The target is a zinc- or iron-chelating domain-containing protein from Desulfonauticus.

Target sequence: MDKEIFYCQKCGHCCEGKGGIVVSLEEQNKISSFLNLSIEQFQKKYLEKNQDKDVIKTKNNVCIFFDPKKGCGIHPVKPKVCAAWPFFRGNLVDENAFEMAKTYCPGINKNVSFEKFKKYGISYLKENNLICEEKKGPTALQIKDLL

Starting minibinder sequence: MIEAKIAFLRNKSSSSALRWLLEELEEWFSSGKLSKKPIQRALIRLQQFDIPDEEFREATKILEEILKEYFQ

Modelled complex:
Amino acid sequence: MDKEIFYCQKCGHCCEGKGGIVVSLEEQNKISSFLNLSIEQFQKKYLEKNQDKDVIKTKNNVCIFFDPKKGCGIHPVKPKVCAAWPFFRGNLVDENAFEMAKTYCPGINKNVSFEKFKKYGISYLKENNLICEEKKGPTALQIKDLL
Amino acid sequence: MIEAKIAFLRNKSSSSALRWLLEELEEWFSSGKLSKKPIQRALIRLQQFDIPDEEFREATKILEEILKEYFQ
């Protein structure tokens, strides 16, 4: 990650909110291995169902893995949608959305232009395999038409 | 009329994540304490949902309309 564009300040804003982060079985395997848990132990302790999808639990409306002092406790193995922030599709296609994201997330360099942010973000998502097919995952990752 | 659009989408959506987000918006309207940050968070959270494209577009339009009407 180019820190002159984005550097996480561990503020927790992106970890707030109900609805949970949907995690695939592949992501569950990566996270459970990182935590030294069996997949079953991980699912029981950290996941809940939301409409037949496995989502990471929240506690007091915040992701269960967020710690106010340390940030995300699974930062090296974050789910794809978490790893993709701030380069969500909306922030790459709409300059007003990008400017709004800068006010929301202190990790986005205030001086980076929309064009530089968009160009870097598309490349970053591609290089890190963080792209979904249209209508086959979170909207944030559906950027194939931007390539 | 924005509140009516929120309630209509909430009632027709089969997504519990989207219904929950829309319920928070309804509570936000009823609170009388209008601010930009909950709407910005909702726009970010909405992109993380795996929901039908039509519902995503409708919810996005509602949130953008709120920003335009109340926080321009």
């Amino acid at each position: 990650m180019d820190k002159e564009i984005f550097y996480c300040q561990k503020c927790g804003h992106c970890c707030e909110g109900k609805g949970g982060i949907v995690v695939s079985l592949e992501e569950q395997n990566k996270i459970s291995s990182f935590l030294n848990l069996s997949i079953e132990q991980f699912q029981k302790k950290y996941l809940e169902k939301n409409q037949d999808k496995d989502v990471i639990k929240t506690k007091n409306n915040v992701c269960i893995f967020f710690d106010p002092k340390k940030g995300c406790g699974i930062h090296p193995v974050k789910p794809k949608v978490c790893a993709a922030w701030p380069f969500f599709r909306g922030n790459l296609v709409d300059e007003n959305a990008f400017e709004m994201a800068k006010t929301y997330c202190p990790g986005i360099n205030k001086n980076v232009s929309f064009e530089k942010f968009k160009k870097y973000g598309i490349s970053y998502l591609k290089e890190n395999n963080l792209i979904c097919e249209e209508k086959k995952g979170p909207t944030a990752l559906q950027i194939k038409d931007l390539l | 009329m924005i509140e009516a659009k929120i309630a209509f989408l909430r009632n027709k959506s089969s997504s519990s994540a989207l219904r929950w987000l829309l319920e928070e918006l309804e509570e936000w309207f009823s609170s009388g304490k209008l601010s930009k940050k909950p709407i910005q968070r909702a726009l970010i959270r909405l992109q993380q949902f795996d929901i039908p494209d039509e519902e995503f577009r409708e919810a996005t339009k509602i949130l953008e309309e709120i920003l335009k009407e109340y926080f321009q």

All structures here were modeled, and every effect on binding is a prediction, not a measurement.

The first variant made four swaps in the starting design, which served as the template: Ser14Thr, Glu24Lys, Phe56Leu and Leu67Met. Ser14's backbone had hydrogen-bonded to target Gln51, Glu24 had grazed target Asn61, and Phe56 and Leu67 had rested on target Thr139 and Met100, respectively. Predicted affinity decreased sharply. No reliable bound arrangement emerged, so the loss could not be traced to a contact.

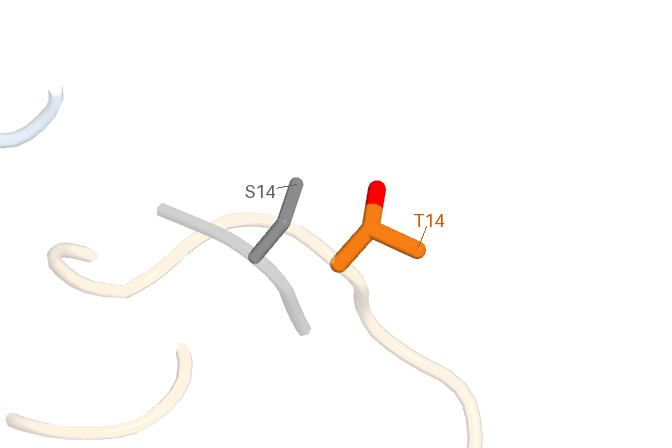
Ser14Thr, with the old side chain gray and the new one orange; target residues, blue in other close-ups, are too distant to appear. Only one of the repeated predictions is pictured each time, with dashes for its possible hydrogen bonds; only those that persist from model to model count as bonds in the text.

Glu24Lys was then tried alone, reversing the charge of the residue that brushed target Asn61. Computed binding held about level, and the template was kept. The lysine found no lasting partner, and binder Lys37 slipped off target Tyr104. This swap by itself therefore seemed unlikely to explain the previous loss.

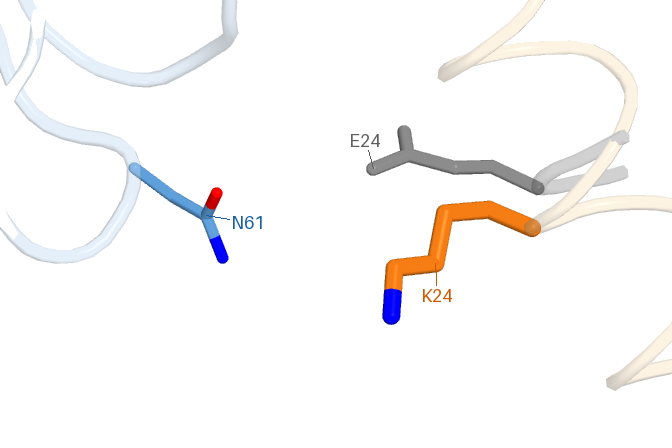
Glu24Lys beside target Asn61.

Leu43Val and Phe56Ala shortened two hydrophobic side chains, the first lightly touching target Met100 and the second lying against target Thr139. The variant was predicted to bind worse and could not be placed confidently on the target. Lost nonpolar surface was a plausible cause, though neither swap was isolated.

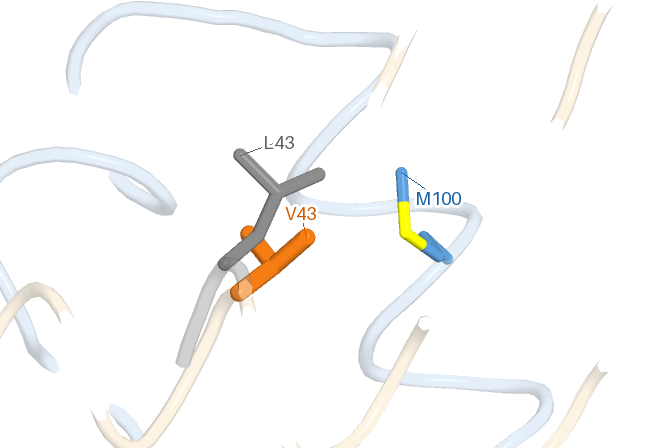
Leu43Val near target Met100.

Next came Arg19Tyr, Gln40Asn, Gln47Met and Leu67Gln. Arg19 had skimmed target Gln51, Gln40 and Leu67 had touched target Met100, and Gln40 had hydrogen-bonded to target Thr103. Gln47 had sat against target Phe88 and Ala140, bonding to the target backbone at Gly90, Thr139 and Ala140. The combination was computed to be strongly unfavorable, with no dependable complex. Methionine's inability to replace glutamine's side-chain hydrogen bonds may have contributed.

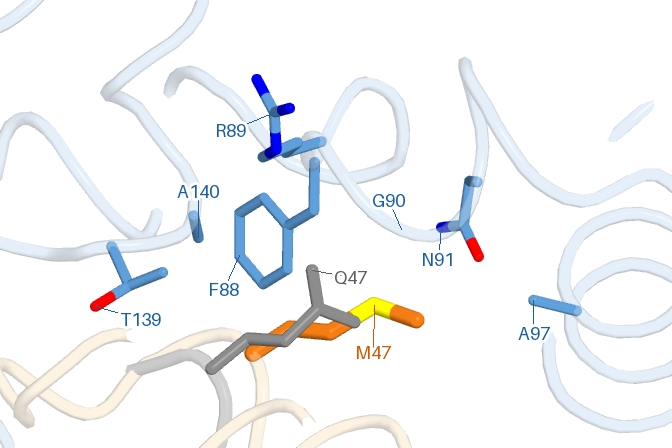
Gln47Met among target Phe88, Gly90, Thr139 and Ala140.

Another variant combined Trp20Phe, Gln40Tyr, Ile44Arg and Asp50Glu. Trp20 had covered target Gly17 and Lys18, and Gln40 had met target Met100 and Thr103. Ile44 had leaned on target Trp85, Phe88 and Tyr104, while Asp50 had formed a salt bridge with target Lys53. Predicted affinity increased, and this became the template.

The binder shifted, leaving Phe20 and Glu50 with only glancing contacts. Tyr40 spread across target Met100, Thr103 and Tyr104, and Arg44 lay against target Trp85 and Phe88 while hydrogen-bonding to the backbone of target Cys14. Binder Lys37 gained a salt bridge to target Glu16. Arginine may have suited this site because it can lie along aromatic rings and donate hydrogen bonds at its tip, but the gain belonged to the swaps as a group.

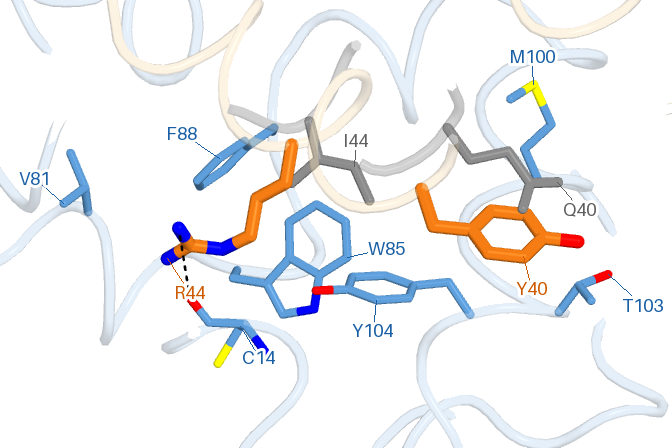
Ile44Arg and Gln40Tyr with target Cys14, Trp85, Phe88, Met100, Thr103 and Tyr104.

Arg41Gln, in the binder's third helix, replaced a residue that formed a salt bridge with target Glu16. Computed binding went up substantially, and the swap was carried forward. Gln41 settled against target Gly17. With binder Lys37 already paired to that glutamate, a second positive charge may have offered little in return for its bulk and the cost of shedding water.

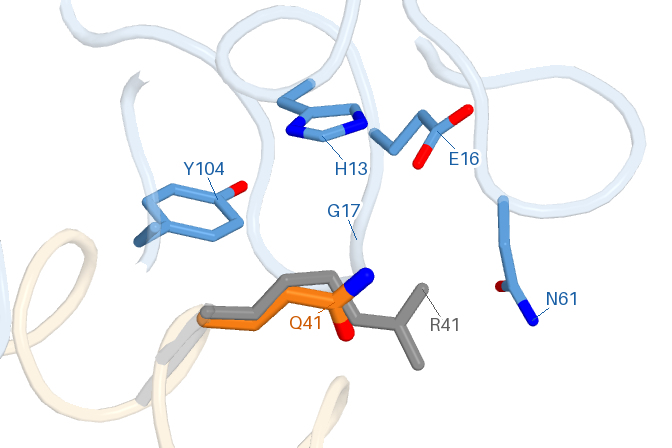
Arg41Gln near target Glu16, Gly17 and Tyr104.

Phe8Tyr and Leu43His changed one residue with no regular target contact and another nestled against target Ala97, Met100 and Ala101. The pair was expected to hurt binding and was dropped. Tyr8 stayed out of contact, while His43 kept those neighbors and added a hydrogen bond to the backbone of target Ala97. That bond may not have repaid burying a polar ring in a nonpolar patch, though an effect of Tyr8 could not be excluded.

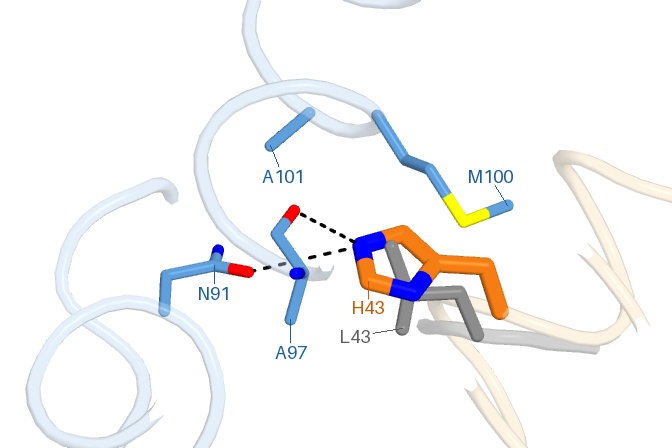
Leu43His against target Ala97, Met100 and Ala101.

Trp28Tyr was paired with Glu64Leu. Trp28 had no consistent target partner, whereas Glu64, in the fourth helix, had hydrogen-bonded to target Asn96. This variant was predicted to bind better and took over as the template. Leu64 touched both Asn96 and Met100 on the target, Tyr28 just reached target Lys18, and binder Ile51 came to rest on target Thr139. Leucine's nonpolar contact with the methionine was a possible benefit, although binder Leu67 lost its own contact there and neither swap was tested alone.

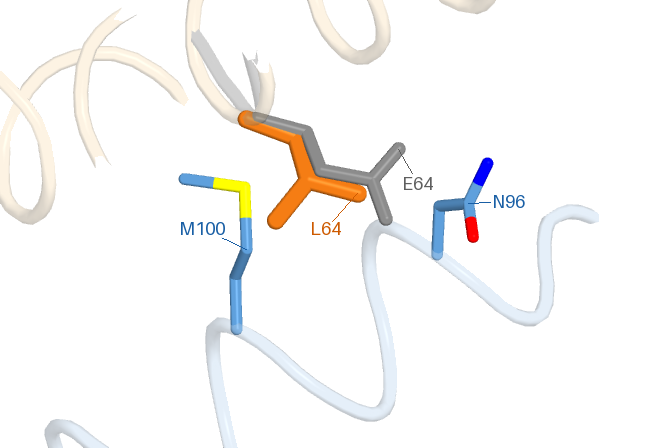
Glu64Leu beside target Asn96 and Met100.

Glu24Gln neutralized a second-helix residue at the fringe of target Lys18. Predicted affinity decreased. Gln24 made no persistent contact, binder Arg45 left target Lys18, and binder Glu50 left target Lys136. A weak attraction to Lys18 may have been lost, but that would be specific to this template, since lysine at position 24 had been tolerated in the starting design.

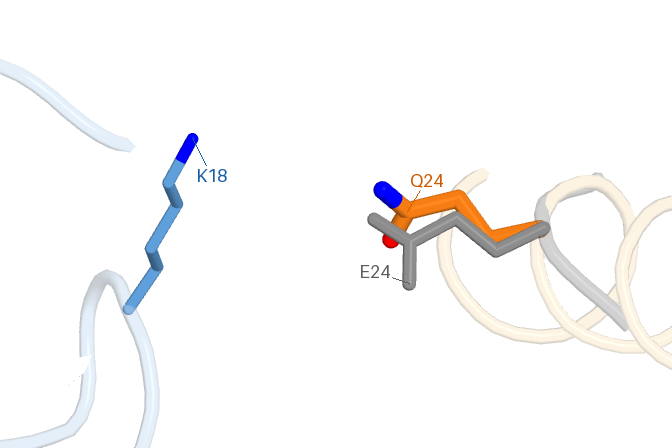
Glu24Gln near target Lys18.

Leu63Phe put an aromatic ring where leucine had touched target Met100. Computed binding was essentially unchanged, so leucine stayed. Phenylalanine met the same methionine and nothing new, suggesting that its extra surface went unused.

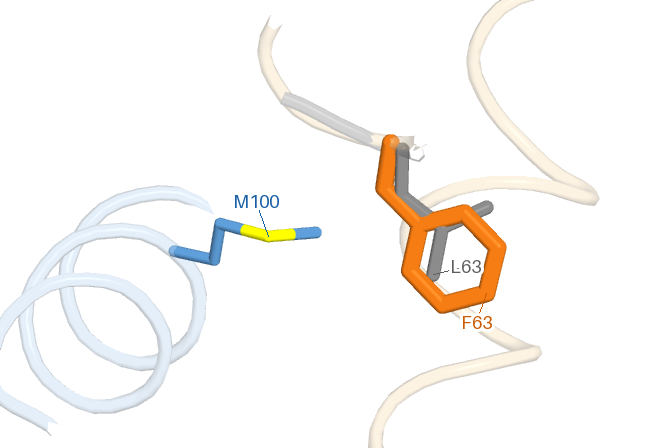
Leu63Phe next to target Met100.

Leu43Phe enlarged the side chain lying against target Ala97 and Met100. The swap was computed to be unfavorable. The ring kept both contacts and added target Ala101, but binder Arg44 lost a hydrogen bond to the backbone of target Glu16, and binder Asp53 approached the like-charged target Asp145. Together with the histidine variant, this suggested that rings fitted here less comfortably than leucine.

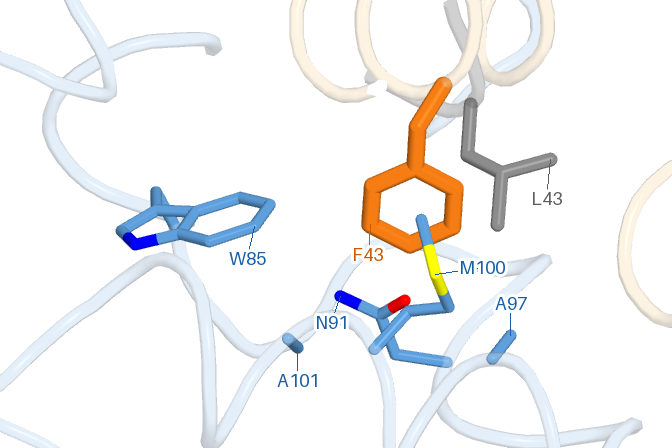
Leu43Phe among target Trp85, Ala97, Met100 and Ala101.

Arg44Gln replaced the arginine that lay on target Trp85 and Phe88 and bonded to the target backbone at Cys14 and Glu16. Computed binding went down steeply. Gln44 still touched Trp85 and found a hydrogen bond to target Asn91, but both backbone bonds disappeared. The binder shifted, and its Lys37 lost the salt bridge to target Glu16. Glutamine probably lacked the reach and charge to engage the rings and the backbone together.

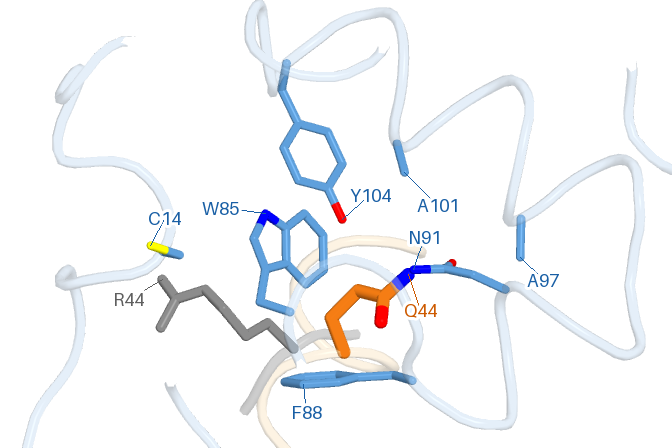
Arg44Gln with target Cys14, Trp85, Phe88 and Asn91.

Glu50Arg reversed the charge of a loop residue that, in this template, formed a salt bridge with target Lys53 and touched target Lys136. The variant was predicted to bind much worse. Arg50 paired with target Glu134 and hydrogen-bonded to target Gln142, while binder Arg44 came off target Phe88. The new partners apparently could not make up for losing an acid in this lysine-rich region.

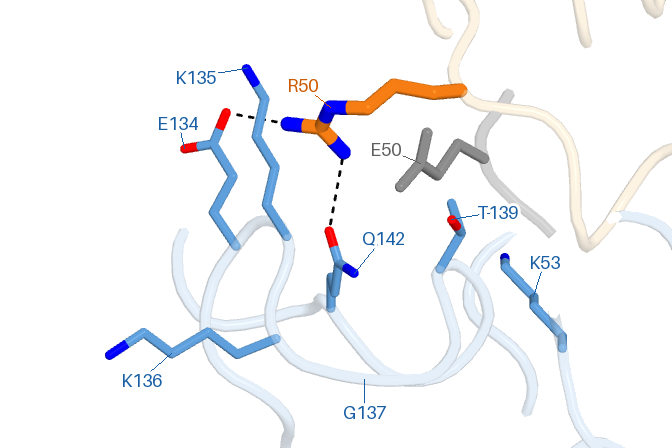
Glu50Arg near target Lys53, Glu134, Lys136 and Gln142.

Gln47Arg, Phe49Tyr, Glu50Asp and Leu64Gln came together. Gln47 had hydrogen-bonded to target Gly90, Asn91, Thr139 and Ala140. Phe49 had lain across target Asn50, Gln51 and Lys53, its backbone bonded to target Thr139. Glu50 had paired with target Lys53, and Leu64 had covered target Asn96 and Met100. A large decrease in predicted affinity followed, without a trustworthy complex to inspect. Both variants that replaced Gln47 fared this way, which hinted at its importance without isolating it.

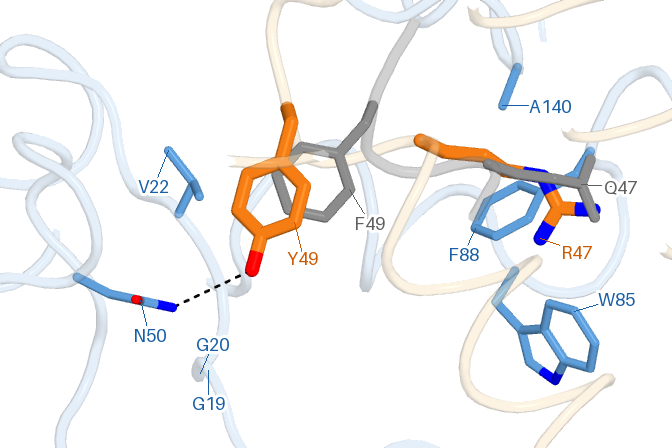
Phe49Tyr and Gln47Arg with target Val22, Asn50, Phe88 and Ala140.

The next variant carried Ala17Glu, Glu24Ser, Gln48Leu and Ile51Val. Ala17's backbone had bonded to target Gln51, Glu24 had brushed target Lys18, Gln48 had hydrogen-bonded to the target backbone at Gly20 and Val22, and Ile51 had held target Thr139. The set was expected to hurt binding badly. Glu17 gained a salt bridge to target Lys53 and Leu48 met target Val81 and Phe88, but Ser24 had no stable partner and Val51 scarcely reached Thr139. Giving up Gln48's hydrogen bonds was one likely cost.

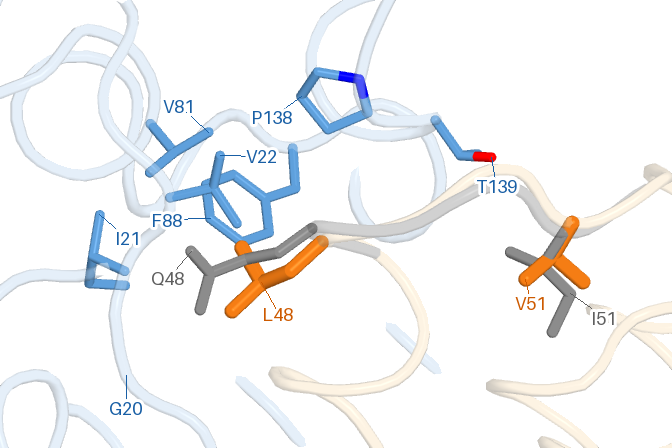
Gln48Leu and Ile51Val with target Gly20, Val22, Val81, Phe88 and Thr139.

Tyr40Glu was combined with Arg57Asn, Thr60Tyr and Leu63Met. Tyr40 had spanned target Met100, Thr103 and Tyr104, and Arg57 had grazed target Asp94. Thr60 had sat on target Asn96 and Ala97, and Leu63 on target Met100. Computed binding went far down. In the shifted complex, Glu40 no longer reached target Thr103, Tyr60 made only faint contacts, and Asn57 and Met63 made no steady ones. Bringing charge to a largely nonpolar surface while loosening its cover may have been responsible.

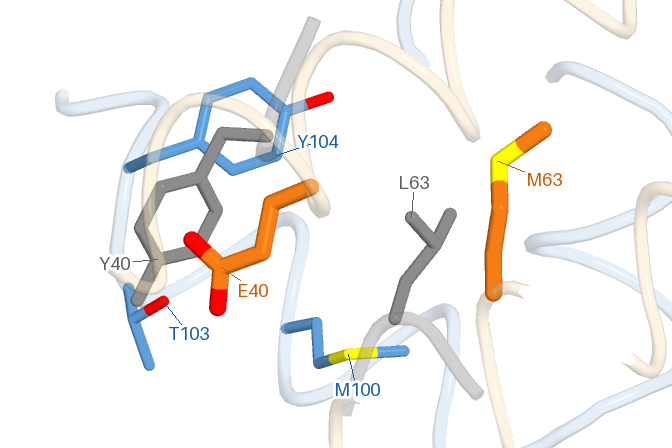
Tyr40Glu and Leu63Met beside target Met100, Thr103 and Tyr104.

Glu50Leu put a nonpolar side chain in place of the acid contacting target Lys53 and Lys136. This was computed to be highly unfavorable. Leu50 touched target Lys135 instead, and the salt bridge was gone. Since both leucine and arginine were costly here, the negative charge itself seemed valuable.

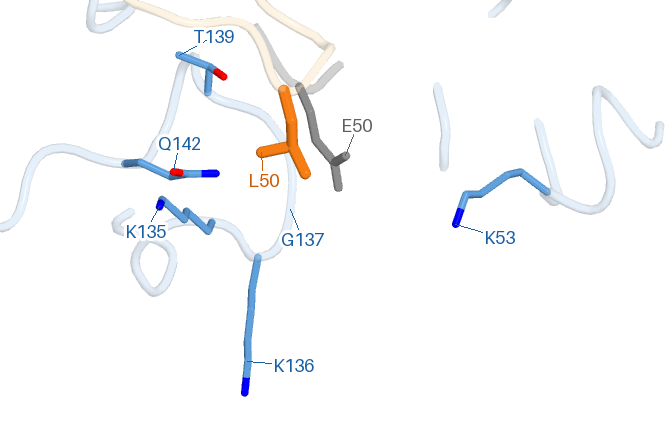
Glu50Leu near target Lys53, Lys135 and Lys136.

Gln41Arg restored the original residue where glutamine rested on target Gly17 and Tyr104. Predicted affinity decreased greatly. Arg41 kept both contacts and regained its salt bridge to target Glu16, while binder Glu50 lost touch with target Lys136. The contacts did not readily explain so large a loss, but it mirrored the earlier gain from Arg41Gln.

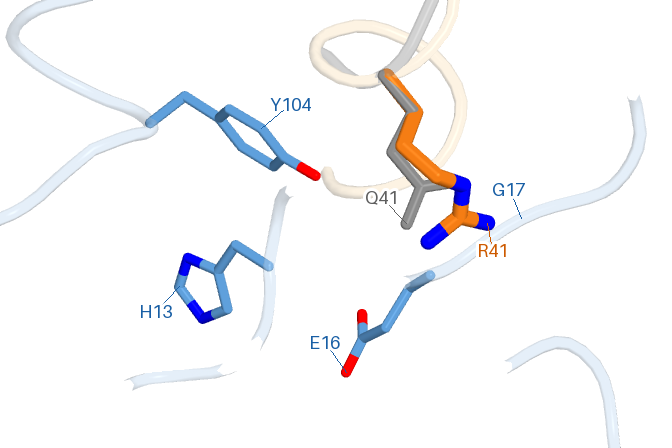
Gln41Arg with target His13, Glu16, Gly17 and Tyr104.

The best design was the template carrying Trp20Phe, Trp28Tyr, Gln40Tyr, Arg41Gln, Ile44Arg, Asp50Glu and Glu64Leu. It was predicted to bind far better than the starting design, with a confidently modeled interface.

Final sequence: MIEAKIAFLRNKSSSSALRFLLEELEEYFSSGKLSKKPIYQALRRLQQFEIPDEEFREATKILLEILKEYFQ

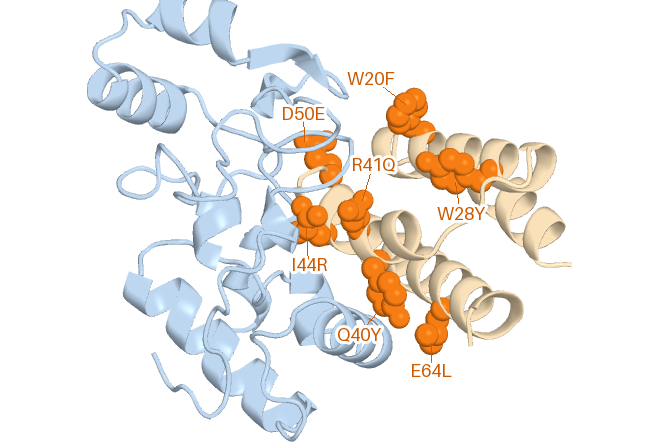
The final complex, with the target pale blue, the binder pale orange and side chains that differ from the start as orange spheres.

Overall, the predictions favored an interface built on the binder's third helix and the loop after it. Single swaps gave the clearest preferences: arginine at 44 to span the target's aromatic rings and nearby backbone, neutral glutamine over arginine at 41, and glutamate at 50 beside target Lys53. Combined swaps suggested, less firmly, keeping glutamines at 47 and 48 for their hydrogen bonds to the target backbone. Around target Ala97 and Met100, the models favored a largely nonpolar cover from binder Tyr40, Leu43, Leu63 and Leu64, with phenylalanine tolerated at 63.

The predictions argued against rings at binder position 43, shortening Arg44 to glutamine, and removing the acid at 50 or, in the final template, at 24. They also gave no automatic reward for a new salt bridge, since several variants gained one while computed binding went down.